The site on 6-phosphogluconolactonase from Kiloniella posed a problem of mixed chemistry: a binder had to cover exposed nonpolar side chains while accommodating the acidic and basic groups scattered among them. All structures and outcomes described here were computed, and none was tested experimentally.

The target sequence was: MKIVEVKTEDVLYREVVDRTADLLKQEIKSSGRASLILSGGNTPQKYLPALFSIPLDWGKVTITLSDERWVPQEHRDSNEGMIRKCMENYPEAQKAKFISFYFGEKSPVEDANRLERLLIAEAMPFSVALLGMGADGHICSLFPGAVDDEESPKGVCIVNRDAPLHPRISLSYEVVRKLKTPILVLNSSMKVETFYDFRRSGRSTRSPALDELVENQGLIVFQLKSN

The starting minibinder, of 88 residues, was: MEEEKLTKEEIFEKLGEIQIKREELQERNEKESEEIEEFHKQGGFKDEKEFKLQLRILLSEFLDKMDDLNNQYKKLQKRLKKIEKEEQ

The binder presented two helices. From the second, Leu55, Leu58 and Leu59 lay against target Met190, Leu63 met target Phe198, and Arg56 paired with target Glu193. The first helix reached the target loop around Ala163 and also contacted target Asp136, Ser189 and Met190. Each variant was built on and compared with the best design so far, called the reference.

Glu48Leu + Phe51Val was strongly disfavored by the calculation. In the second helix, Glu48 had rested on target Asn227 and hydrogen-bonded to its backbone, while Phe51 had covered target Ser189. Leucine cannot make that bond and valine is much smaller than phenylalanine, but the variant could not be placed reliably, and neither change could be blamed alone.

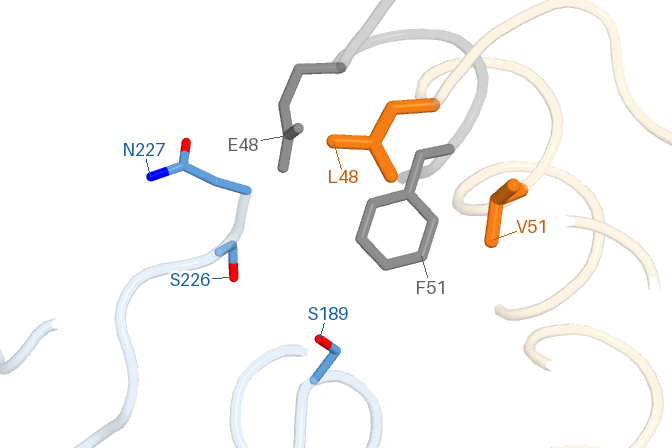
Glu48Leu + Phe51Val near target Ser189, Ser226 and Asn227, with old side chains in gray, new ones in orange and target residues in blue. Only one of the repeated predictions is pictured each time, with dashes for its possible hydrogen bonds; the description keeps to bonds found in a majority of the models.

Leu55Phe + Lys81Ser ranked far lower. Leu55 had fitted against target Ser189 and Glu193, and Lys81, farther along the same helix, had formed a salt bridge with target Glu150. The binding mode became uncertain. Crowding by the rigid ring, loss of the charge pair, or both might have been responsible.

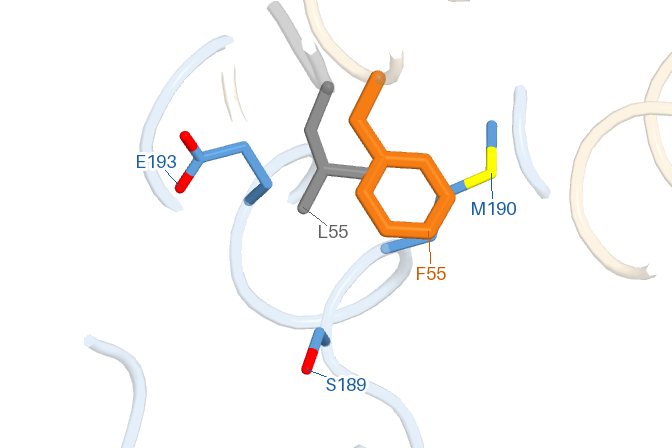
Leu55Phe beside target Ser189, Met190 and Glu193.

Tyr73Trp was predicted to impair binding. Tyr73, in the second helix, had only grazed target Arg161, Asp162 and Ala163, and the tryptophan variant gave no dependable arrangement. This polar loop may have suited a phenol better than a bulkier indole, although such light contacts offered little explanation.

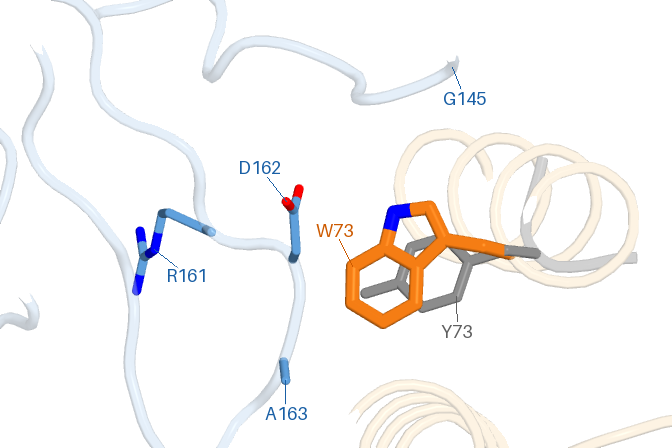
Tyr73Trp with target Gly145, Arg161, Asp162 and Ala163.

For Phe51Met, predicted affinity was lower. The model no longer settled on a clear complex once the ring over target Ser189 had become a flexible chain. Both replacements tried here had removed the aromatic group, suggesting that its broad, rigid face helped seat the helix.

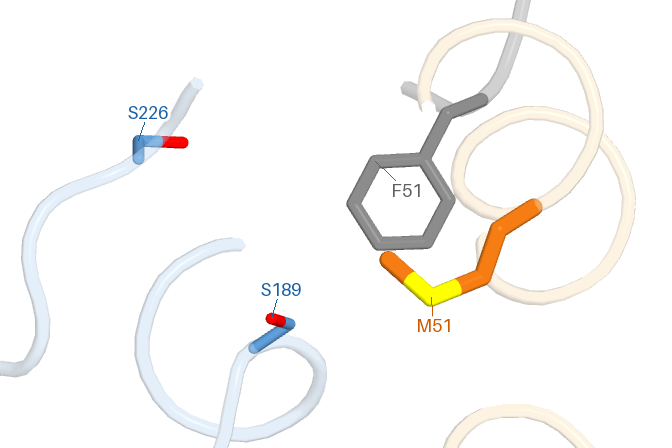
Phe51Met next to target Ser189 and Ser226.

Asp67Asn + Gln77Glu + Lys81Arg was expected to reduce affinity greatly. Of these second-helix residues, Asp67 had lacked a persistent partner, Gln77 had touched target Val147, and Lys81 had paired with target Glu150. The variant's position on the target was unresolved. Arginine retained the positive charge, whereas the new glutamate might have been repelled by nearby target acids, but the effects were not separable.

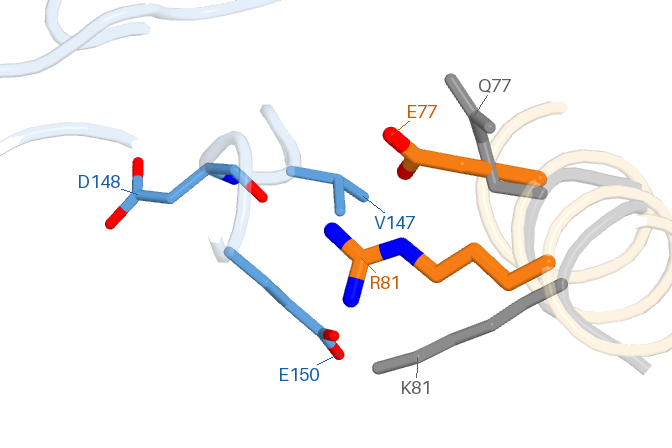
Gln77Glu and Lys81Arg, overlaid on the reference pose, with target Val147, Asp148 and Glu150.

Ser33Ile + Leu63Gln ranked much lower. Ser33 in the first helix had adjoined target Met190, and Leu63 in the second had made a hydrophobic contact with target Phe198. No trustworthy complex emerged. A branched side chain may have been too large at position 33, or an amide too polar at position 63.

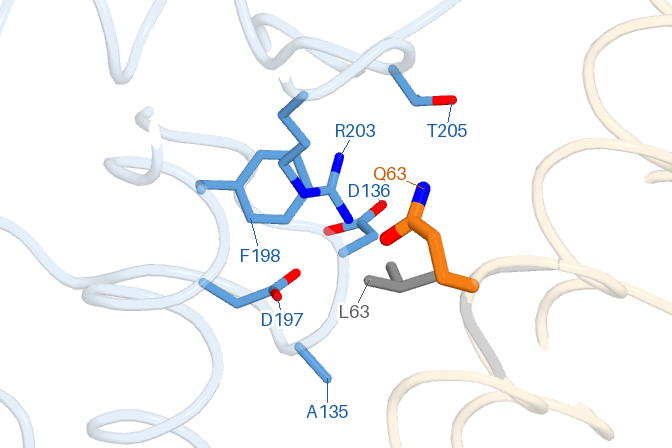
Leu63Gln, overlaid on the reference pose, amid target Ala135, Asp136, Asp197 and Phe198.

The calculation strongly disfavored Gln19Tyr + Phe62Pro + Asn70Phe. Gln19 had lain against target Ala163, Phe62 had covered target Ala135 and Asp136, and Asn70 had brushed target Pro144. The new contacts could not be established. Proline lacks a backbone amide hydrogen and could have disrupted the second helix, though the two added rings might also have fitted poorly. The starting design was still the reference.

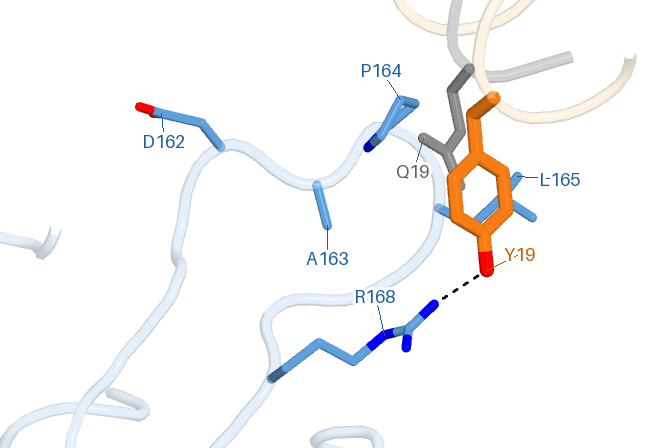
Gln19Tyr at the target loop containing Asp162, Ala163, Pro164 and Leu165.

Glu32Gln + Met66Tyr was predicted to improve binding and became the reference. Met66, in the second helix, had scarcely reached target Asp136, whereas Tyr66 both leaned on it and hydrogen-bonded to it. A phenolic hydroxyl is a good donor to a carboxylate, which offered a plausible explanation, but the change was not tested alone. Position 32 had no lasting target contact in either form.

The surroundings also adjusted. Binder Glu37 exchanged a hydrogen bond to target Ser189 for one to the backbone of target Met190. Binder Leu55 gained contact with that methionine, Gln77 bonded to target Asp162, and Leu59 lost contact with target Glu193.

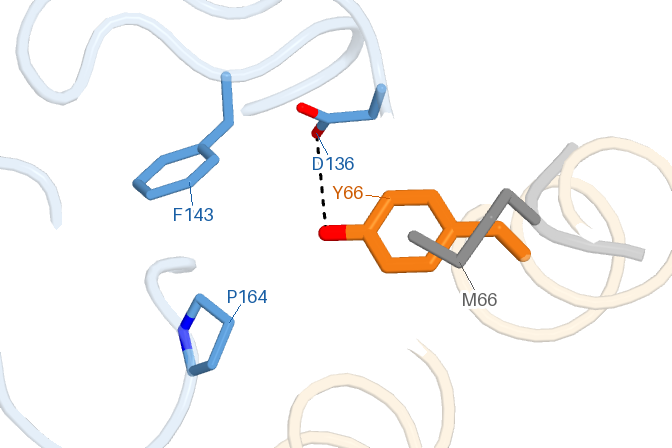
Met66Tyr with target Asp136, Phe143 and Pro164.

With Glu48Val, predicted affinity was higher, and the change was carried forward. In the current reference, Glu48 rested on target Asn227 without its original hydrogen bond. Valine kept that contact, and binder His40 gained a hydrogen bond to the backbone of the same target residue. A compact, neutral side chain may have let the target's C-terminus settle more easily. The earlier leucine did not contradict this, since it was larger and had been accompanied by the loss of Phe51.

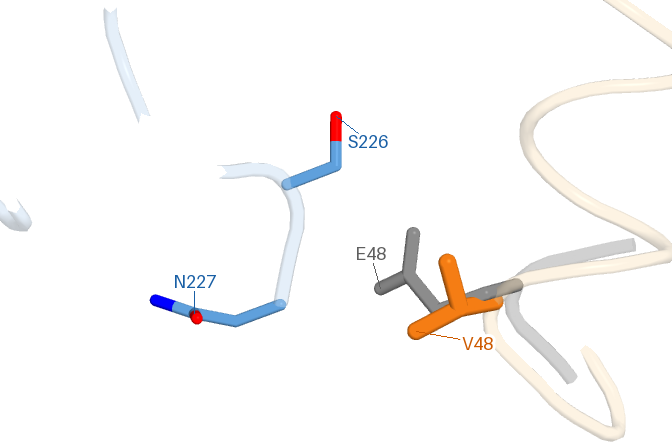
Glu48Val against target Ser226 and Asn227.

Gln19Asn + Gln26Thr + Ser60Arg ranked higher and replaced the reference. Gln19 had by then only skimmed target Arg161, Ala163 and Leu165. The shorter Asn19 hydrogen-bonded to the backbone of target Asp162 and Ala163 and lay against target Leu165. Gln26 had retained no regular contact, and Thr26 just reached target Ala135. On the second helix, Ser60 had been unpartnered, whereas Arg60 formed a salt bridge with target Asp197.

Both the backbone bonds and the ion pair were plausible contributors, and their shares were unknown. The gain came despite binder Arg22 now lying near the similarly charged target Arg161.

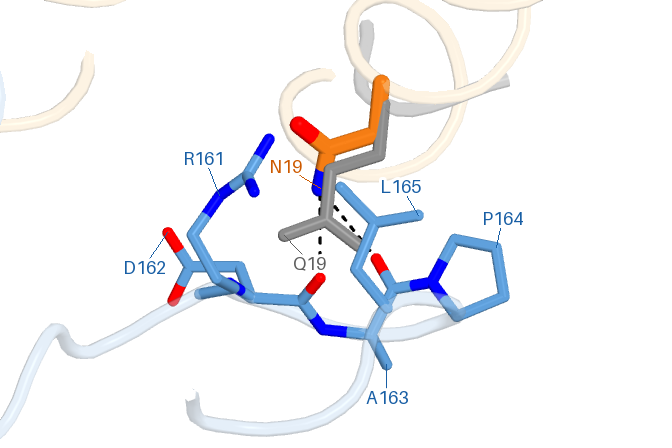
Gln19Asn along the target loop from Arg161 to Leu165.

Phe12Lys + Ile20Val + Ser33Gly left predicted affinity essentially unchanged and was not retained. All these positions lay in the first helix. Neither phenylalanine nor lysine at position 12 engaged the target consistently. Valine loosened the contact of Ile20 with target Pro164, and glycine loosened that of Ser33 with target Met190. Binder Glu37 moved its hydrogen bond from the backbone of target Met190 to target Ser189. The thinner packing appeared tolerable, at least in this combination.

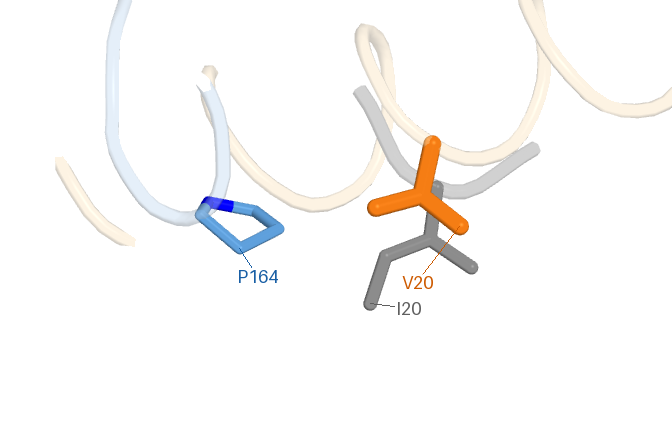
Ile20Val beside target Pro164.

Glu2Ser ranked about level with the reference and was set aside. The position lay in the binder's N-terminal loop, and neither side chain had a stable target partner, consistent with the neutral result.

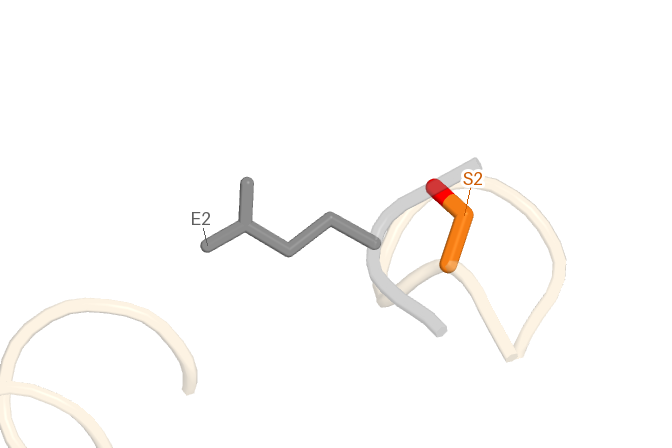
Glu2Ser, with no target residue near enough to be drawn.

Phe12Lys + Asn29Ala was disfavored by the calculation. Position 12 again made no sustained contact. Asn29, also in the first helix, had lightly touched target Ala135 and Met190, and alanine did not. Binder Leu59 regained contact with target Glu193, but Glu37 lost its packing on target Ser189 and its hydrogen bonds to the backbone of target Ser189 and Met190. Because Lys12 had appeared in a neutral variant, Asn29Ala was the likelier cause.

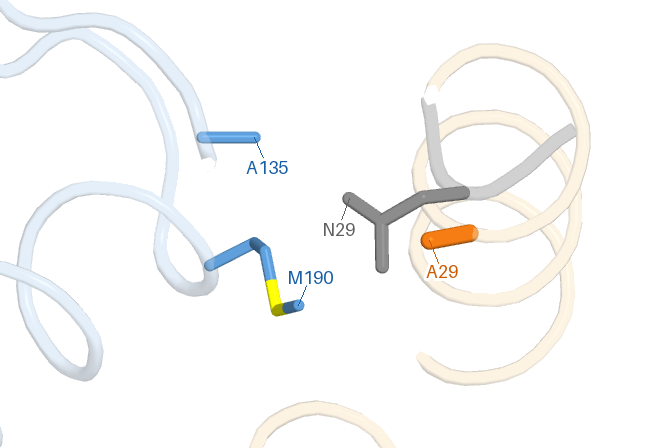
Asn29Ala near target Ala135 and Met190.

Asn29Ala alone was expected to reduce affinity, showing that this change was sufficient for a penalty. The faint contacts with target Ala135 and Met190 disappeared with no other interface loss. Asparagine may have filled a small gap or steadied its neighbors, but the contacts did not fully account for the result.

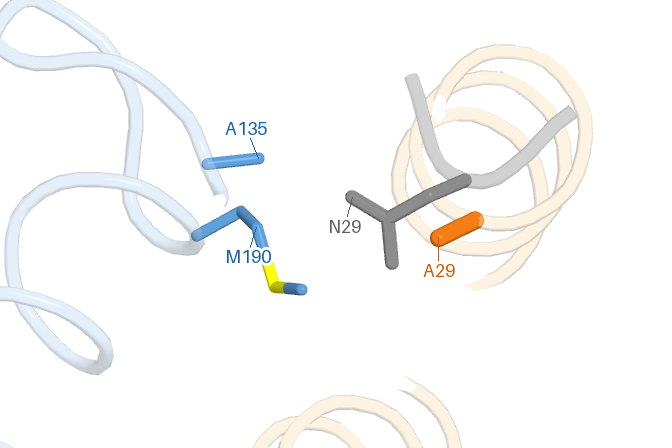
The single change Asn29Ala, with target Ala135 and Met190.

Glu27Ala + Asn29Ala ranked lower than the reference. Position 27, in the first helix, had no regular partner before or after, and Ala29 again fell short of target Ala135 and Met190. Binder Asn19 lost its backbone bond to target Asp162 and its contact with target Leu165, while Glu37 no longer rested on target Ser189. Asn29Ala could have explained the outcome, leaving the effect of Glu27Ala uncertain.

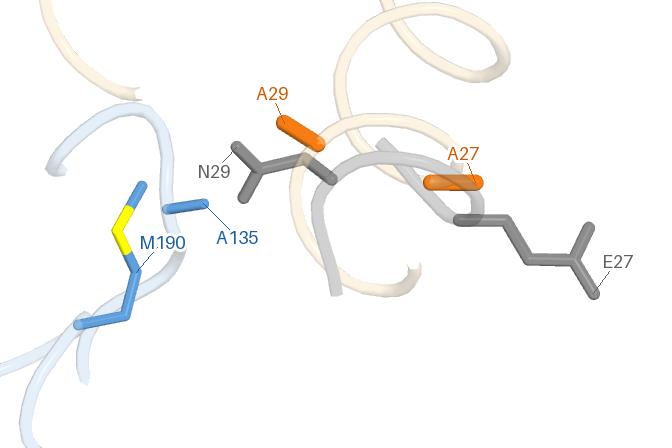
Glu27Ala + Asn29Ala, with target Ala135 and Met190.

The best design overall carried Gln19Asn + Gln26Thr + Glu32Gln + Glu48Val + Ser60Arg + Met66Tyr. It ranked far higher than the starting design, and its interface was modelled with confidence.

Its sequence was: MEEEKLTKEEIFEKLGEINIKREELTERNEKQSEEIEEFHKQGGFKDVKEFKLQLRILLREFLDKYDDLNNQYKKLQKRLKKIEKEEQ

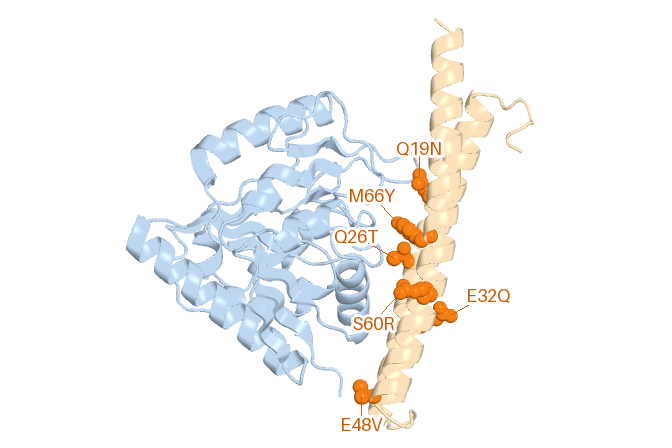
The final complex, with the target in pale blue, the binder in pale orange and side chains differing from the start as orange spheres.

Taken together, the predictions favored a nonpolar core bordered by matched polar groups. Binder Leu55, Leu58 and Leu59 covered target Met190, Phe62 met target Ala135, and Leu63 met target Phe198. Single changes supported phenylalanine at binder position 51, a compact valine at 48, tyrosine at 73 and asparagine at 29.

Around this core, the favored design supplied tyrosine donors at positions 66 and 73 for target Asp136 and Asp162, and arginines at 56 and 60 for target Glu193 and Asp197. Binder Asp67 paired with target Arg206, while a short amide at 19 and a carboxylate at 37 bonded to the target backbone. Support for these roles came mostly from modelled contacts and combined changes.

The predictions argued against methionine at binder position 51, tryptophan at 73 and alanine at 29. With less certainty, because they were tried only in combination, they also discouraged added bulk at 33 or 55, a polar residue at 63 and proline within the second helix.